# Reading a nanobody interface against an HMA domain

An aspartate offers its negative charge from a strand of the target, on a face made largely of hydrophobic and neutral side chains. The target is an HMA domain-containing protein from Rhodobacterales, and the binder is a nanobody. Every structure and every shift in binding here comes from computation, not experiment.

Target sequence: MKTLMIFSVPKMTCGHCISAIEKGIKAKGPSAVIATDLDLYLVTVQSTLEQAAVRQTIVDAGYDASVA

Starting nanobody: EVQLVESGGGLVEAGGSLRLSCVASGLTSPRVVMAWFRQVPGQEREFVSHIYWRFGITYYADSVKGRFTISRDNAKNAMYLQMNELKPDDTAVYYCAAEENVTQITEGEEDYRFWGQGTQVTVSS

This is the structural model for those sequences.
């Protein structure tokens, strides 16, 4: 079962940031659907991955993340 | 006040198609998910499909995947369910549901606070 998850990532300000985050998530869950919002600084992930694991992946990519 | 109004239900022969509509008002969050559920009397509501409004990210229950398509029209604040290749087992009351300020959404009806009145879909053999 896939879960839709939304995270606040306030320091995600550019395309390079987005690419790093997407790459990290796809490495752990290749079937994940990812959308990013540079206006609201939100990362949306639809995946079978756990919410905590997705958050940690964003953090590991270098960007603070919280549940939105 | 959030209001959801479904329309488009009716009687259709097996193999036919119907398009359901849900017009929403009062939703103010940028993080909105809208969904379709269906219910046969005496059973719990069954998840059909959802759409994350901002990016159009969709998800479908296995029983309808490939036959049903959820979509949105942002200008009309409307969500649609195009139902093709209808089967008698699709007979149910179809409900529009919505949730705002979303942080996580699964297939559970408990994830949604706002519900429409329902529209009956009957598929004859």

Numbering runs sequentially along each chain, without an antibody scheme. At the start, the binder's R54 forms a salt bridge with that aspartate, D37, while CDR3 makes backbone hydrogen bonds to target L4 and I6. All mutations are in the binder, and each mutant is built on and compared with the current lead.

## 1. What does tyrosine do at position 50?

H50Y, in CDR2, outperforms the start in silico and becomes the current lead. Tyrosine keeps histidine's hydrogen bond to target Q46 and also reaches target L4, as does the binder's I105. Better coverage of that leucine may explain the gain.

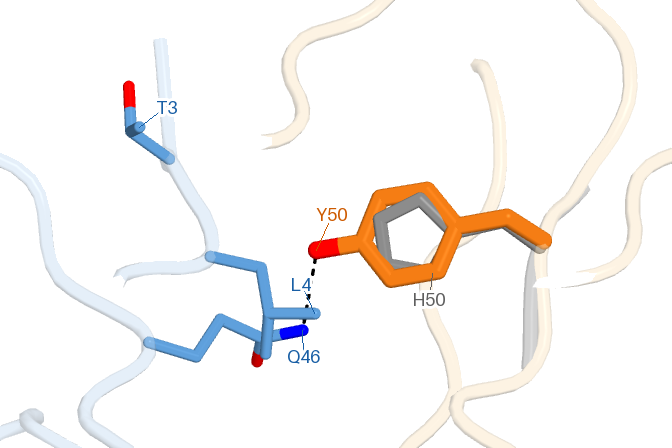
H50Y beside T3, L4 and Q46, with the old side chain gray, the new one orange and target residues blue. Only one of the repeated predictions is pictured each time, with dashes for its possible hydrogen bonds; the text follows the consensus of the predictions, so the two can differ.

## 2. What if position 103 trades its hydroxyl for a methyl?

T103V, in CDR3, is predicted to bind more weakly and is dropped. The backbone bond to target I6 and the contact with V67 remain, but contact with A68 goes. A wholly nonpolar side chain may suit the target's chain end poorly.

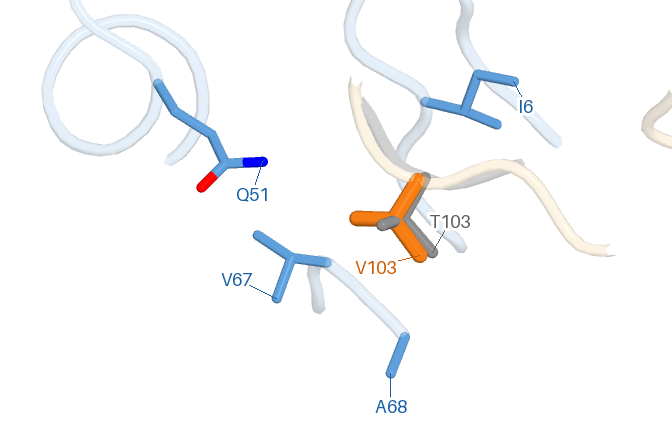
T103V with target I6, Q51, V67 and A68.

## 3. Does position 55 need a ring?

F55L, in CDR2, performs about the same in silico, so phenylalanine stays. The ring spans target A35, T36 and D37, whereas leucine meets only A35. Shifts elsewhere, including a new salt bridge from binder R54 to target D39, may compensate.

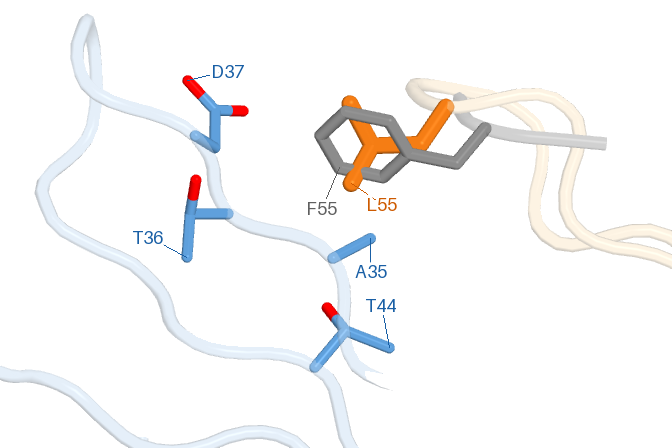
F55L with target A35, T36, D37 and T44.

## 4. How does a ring fare at position 57?

I57F, in CDR2, underperforms badly in silico and is set aside. Isoleucine lies against target V33 and Q46; phenylalanine leaves Q46 and spreads across V33, I34, A35 and T44. Broader contact evidently need not mean better fit, though the cause is unclear.

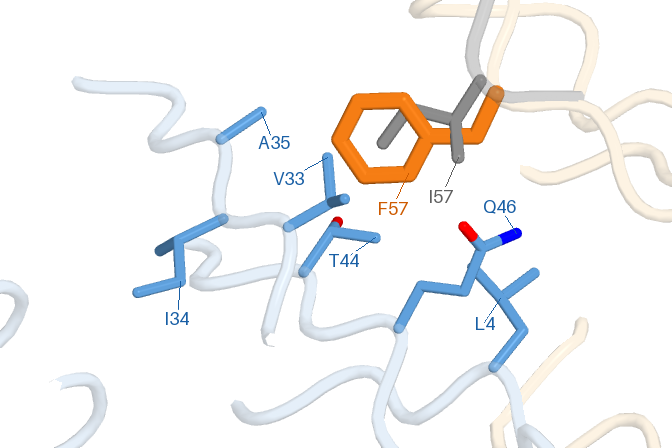
I57F with target L4, V33, I34, A35, T44 and Q46.

## 5. What happens when positions 104 and 106 change together?

Q104I+T106S, both in CDR3, is predicted to bind more tightly and takes over as the current lead. I104 gives up glutamine's hydrogen bond to target Q51 but nestles among T3, M5 and Q51. S106 leaves target M1, touches T3 and hydrogen-bonds to the K2 backbone. Either mutation could be responsible.

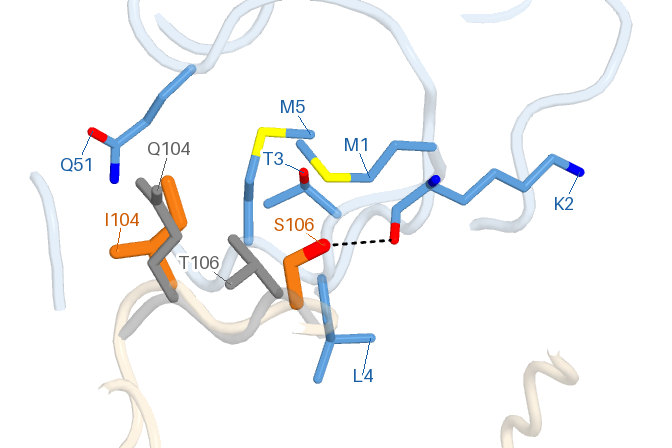
Q104I+T106S with target M1 through M5 and Q51.

## 6. Are isoleucine and leucine interchangeable at position 104?

I104L underperforms in silico, and isoleucine remains. Leucine meets the same target residues, T3, M5 and Q51, but the neighboring binder I105 loses its packing against target L4. Isoleucine's branch near the backbone may help hold this stretch extended.

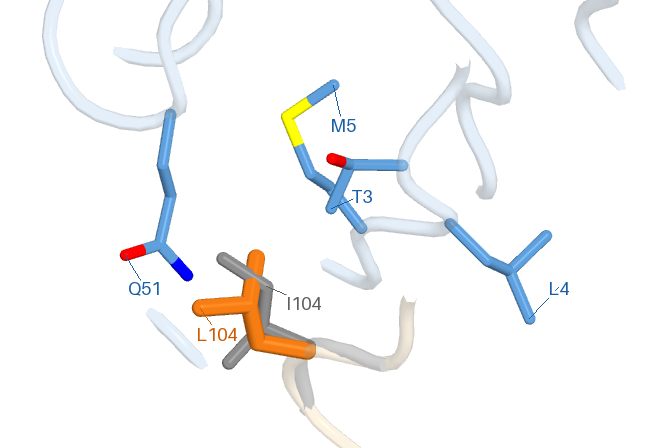
I104L with target T3, L4, M5 and Q51.

## 7. What if position 103 sheds its methyl?

With T103S, predicted binding tightens, giving a new current lead. Serine keeps the backbone bond to target I6 and exchanges packing against V67 and A68 for a hydrogen bond to the A68 backbone. The smaller side chain probably positions its hydroxyl more freely.

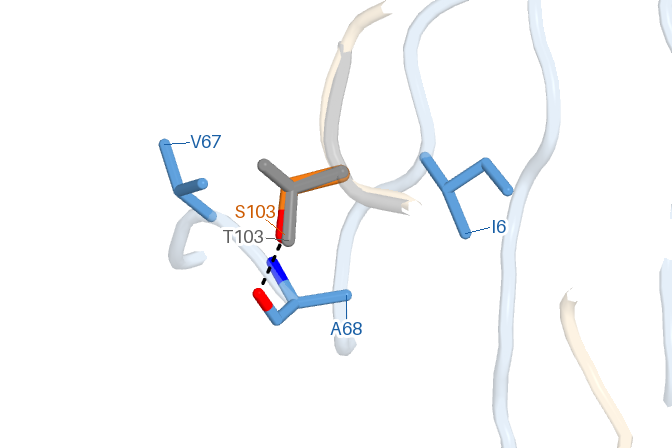
T103S with target I6, V67 and A68.

## 8. How does valine compare with serine there?

S103V is predicted to bind more weakly, so serine stays. Valine touches target V67 but cannot make the side-chain hydrogen bond to A68. Having now trailed both threonine and serine, it suggests that the hydroxyl matters.

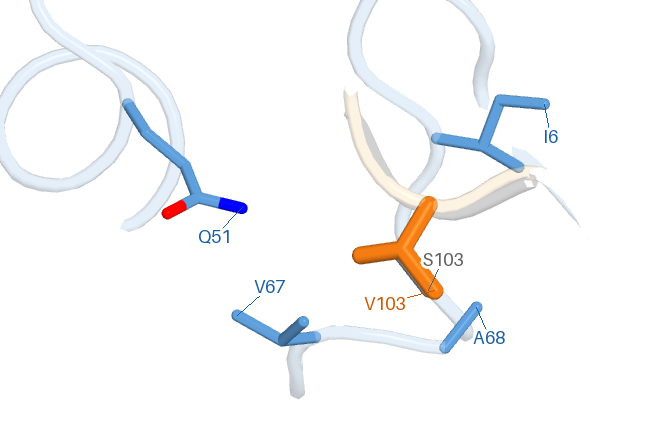
S103V with target I6, Q51, V67 and A68.

## 9. Can leucine stand in for arginine at position 54?

R54L, in CDR2, underperforms in silico and is not kept. Arginine rests against target D37 and L40 and pairs with the D37 charge; leucine only grazes them. The missing salt bridge is a likely cost, although binder S106 also loses its bond to target K2.

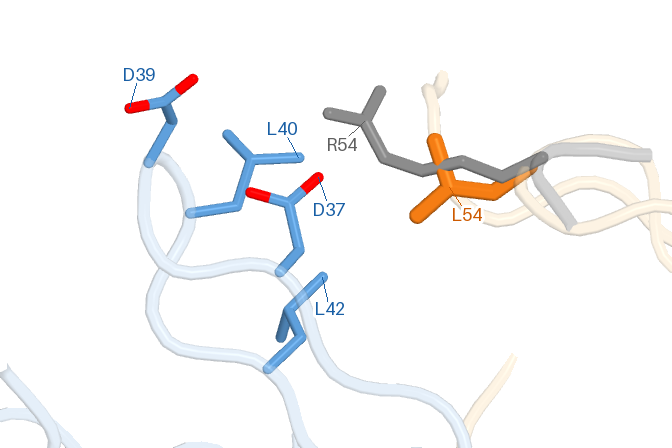
R54L with target D37, D39, L40 and L42.

## 10. What does valine do at position 50?

Y50V falls far below the current lead in silico and is discarded. No reliable binding arrangement emerges, so new contacts cannot be read. Valine presumably lacks the reach and polar tip with which tyrosine engages target L4 and Q46.

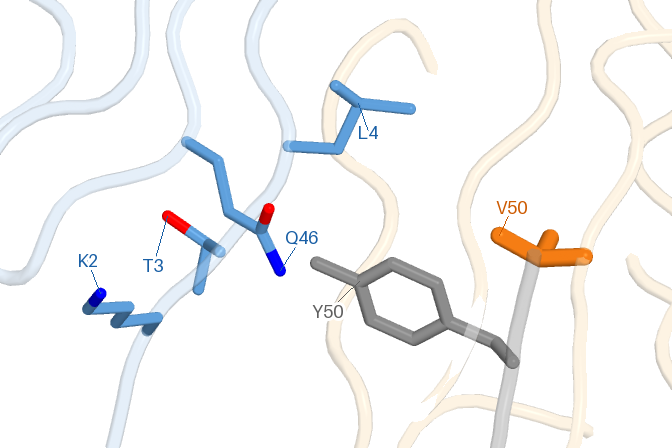
Y50V with target K2, T3, L4 and Q46.

## 11. How do valine at 52 and aspartate at 106 combine?

Y52V+S106D is predicted to bind more weakly, and neither mutation carries forward. In CDR2, V52 retains target L4 but loses I6 and T44. D106 swaps the bond to the target's K2 backbone for one to T3 and also touches M1. Losing the ring plausibly hurts, but the effects cannot be separated.

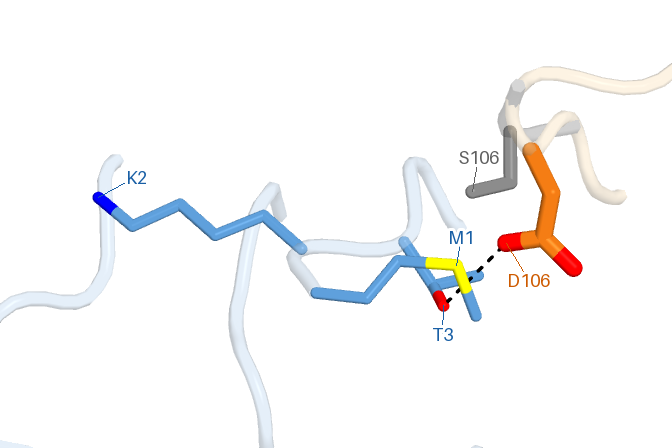
S106D with target M1, K2 and T3.

## 12. Does one methylene matter at position 105?

I105V, in CDR3, leaves predicted binding essentially unchanged, and the current lead stands. Valine preserves both the backbone bond to target L4 and the packing against it, so the extra carbon appears dispensable.

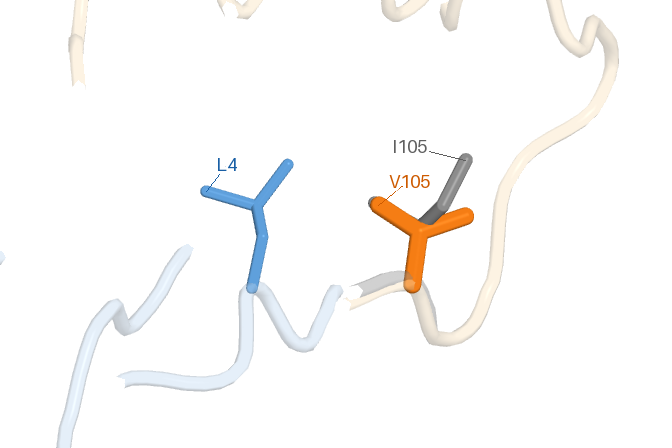
I105V with target L4.

## 13. What about leucine at position 50?

Y50L underperforms severely in silico and is dropped, with no dependable model of the complex. Histidine and tyrosine both hydrogen-bond to target Q46, which neither leucine's nor valine's side chain can do. The position seems to call for a ring bearing a polar group.

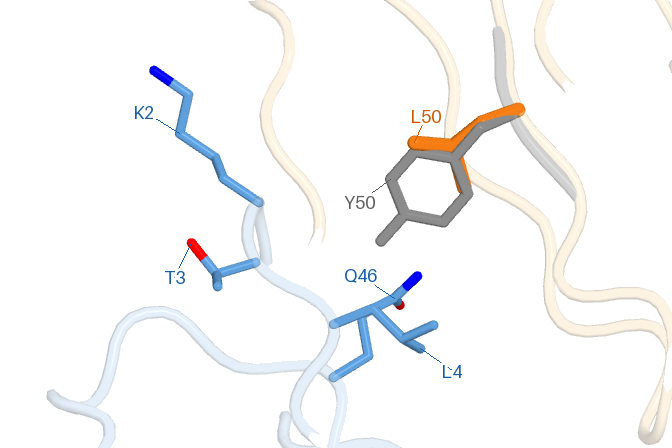
Y50L laid onto the earlier design's pose, with target K2, T3, L4 and Q46.

## 14. How does tyrosine fare at position 105?

Predicted binding is much weaker with I105Y, so isoleucine stays. Tyrosine still bonds to and touches target L4, but binder V102 loses target I6, and binder S106 loses its bond to K2. The bulky ring may disturb the loop on both sides.

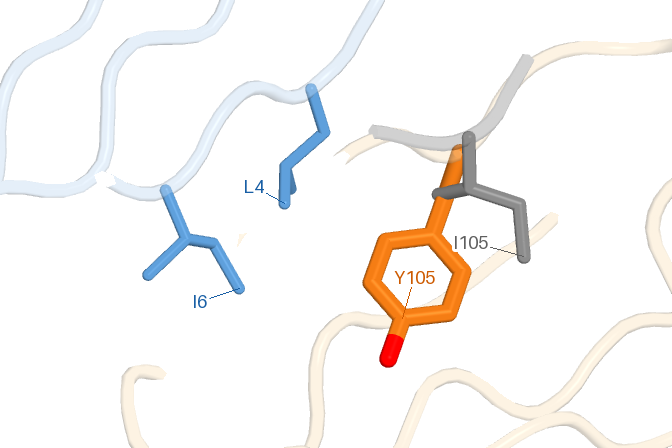
I105Y with target L4 and I6.

## 15. What follows from glutamine at 54 and phenylalanine at 103?

R54Q+S103F greatly underperforms in silico and is abandoned; its placement on the target is uncertain. The mutant removes both the charge that pairs with target D37 and the hydroxyl that bonds to A68. Either loss, or the added bulk, could contribute.

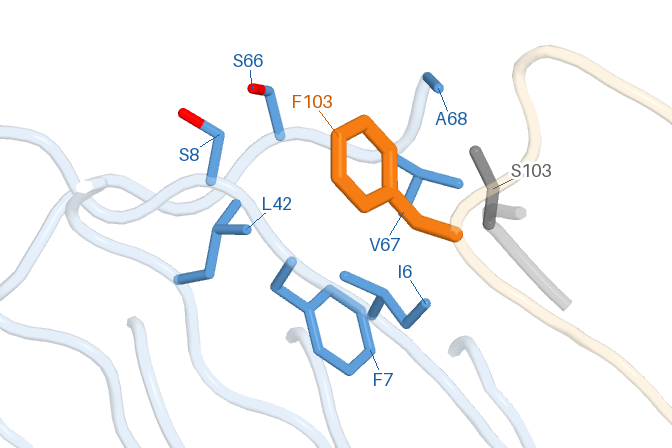
S103F with target I6, F7, S8, L42, S66, V67 and A68.

## 16. Does position 59 need its tyrosine?

Y59L, in CDR2, outperforms the current lead in silico and replaces it. Both side chains lie against target K2. Binder I57 now reaches target L4 while Y50 loses it, an exchange that does not clearly explain the gain.

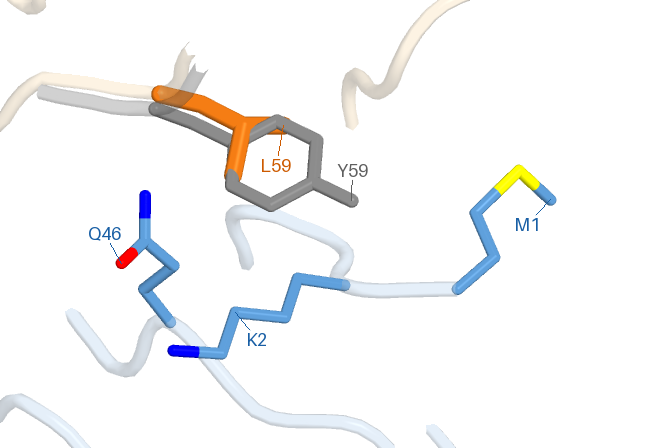
Y59L with target M1, K2 and Q46.

## 17. What does a charge do at position 52?

Y52R is predicted to bind far more weakly and is rejected, yielding no trustworthy arrangement of the complex. Tyrosine covers target L4, I6 and T44, a largely nonpolar patch that probably offers arginine's charge no partner.

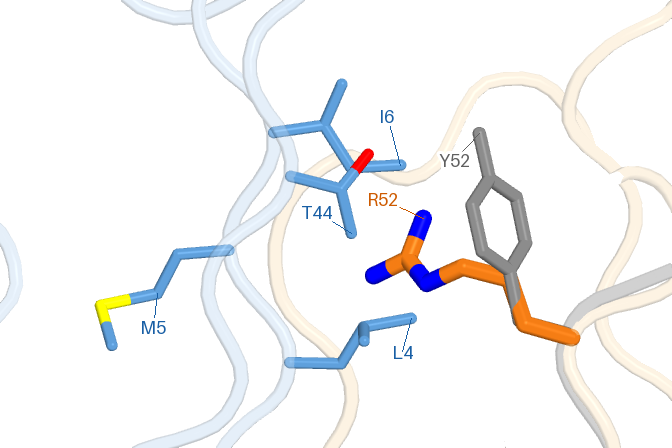
Y52R laid onto the earlier design's pose, with target L4, M5, I6 and T44.

## 18. How do leucine at 31 and proline at 104 combine?

R31L+I104P underperforms by a wide margin in silico and is not adopted. In CDR1, L31 keeps target L42 but loses I6 and A68. P104 retains only target Q51, and binder S103 trades its backbone pairing with I6 and its bond to A68 for other hydrogen bonds. Proline may distort the strand pairing, but neither mutation is tested alone.

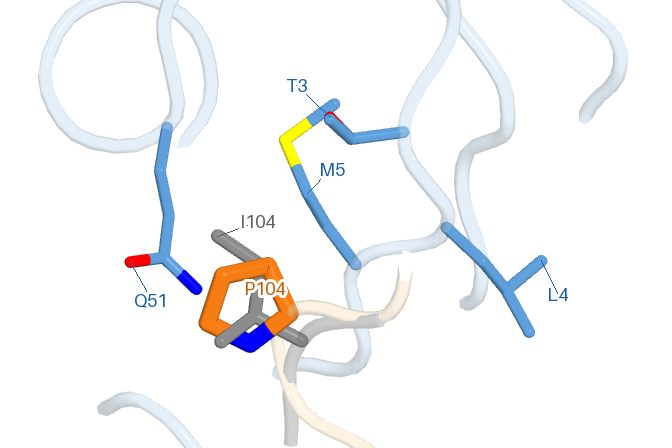
I104P with target T3, L4, M5 and Q51.

## What does this target want from a binder?

The best design overall is H50Y+Y59L+T103S+Q104I+T106S. It far outperforms the start in silico, and its interface is modelled with confidence.

Final nanobody: EVQLVESGGGLVEAGGSLRLSCVASGLTSPRVVMAWFRQVPGQEREFVSYIYWRFGITLYADSVKGRFTISRDNAKNAMYLQMNELKPDDTAVYYCAAEENVSIISEGEEDYRFWGQGTQVTVSS

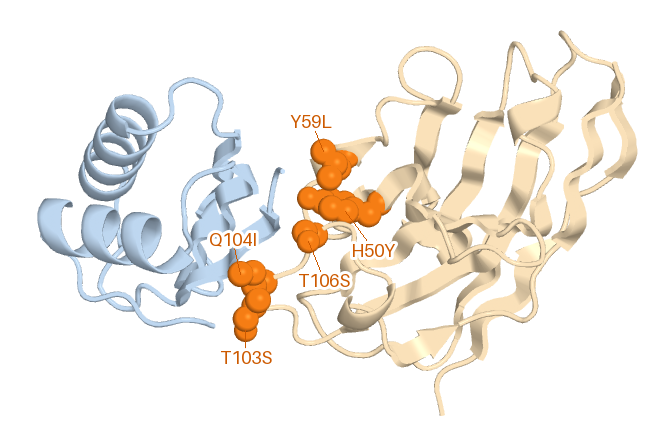
The final complex, with the target pale blue, the binder pale orange and side chains that differ from the start as orange spheres.

The predictions favor a CDR3 that pairs its backbone with target L4 and I6 through positions 105 and 103. They prefer a small hydroxyl side chain at 103 for the A68 backbone, isoleucine over leucine at 104 beside T3 and M5, and isoleucine or valine at 105. Serine at 106 is supported only together with I104.

In CDR2, they favor tyrosine at 50 for target Q46, tyrosine at 52 over the L4 and I6 patch, arginine at 54 opposite D37, isoleucine at 57 and leucine at 59 beside K2. Position 55 accepts phenylalanine or leucine.

The predictions argue against aliphatic residues at 50, arginine at 52, leucine at 54, valine at 103 and aromatic bulk at 57 or 105. Proline at 104 and shortening R31 are suspect, though seen only as a pair.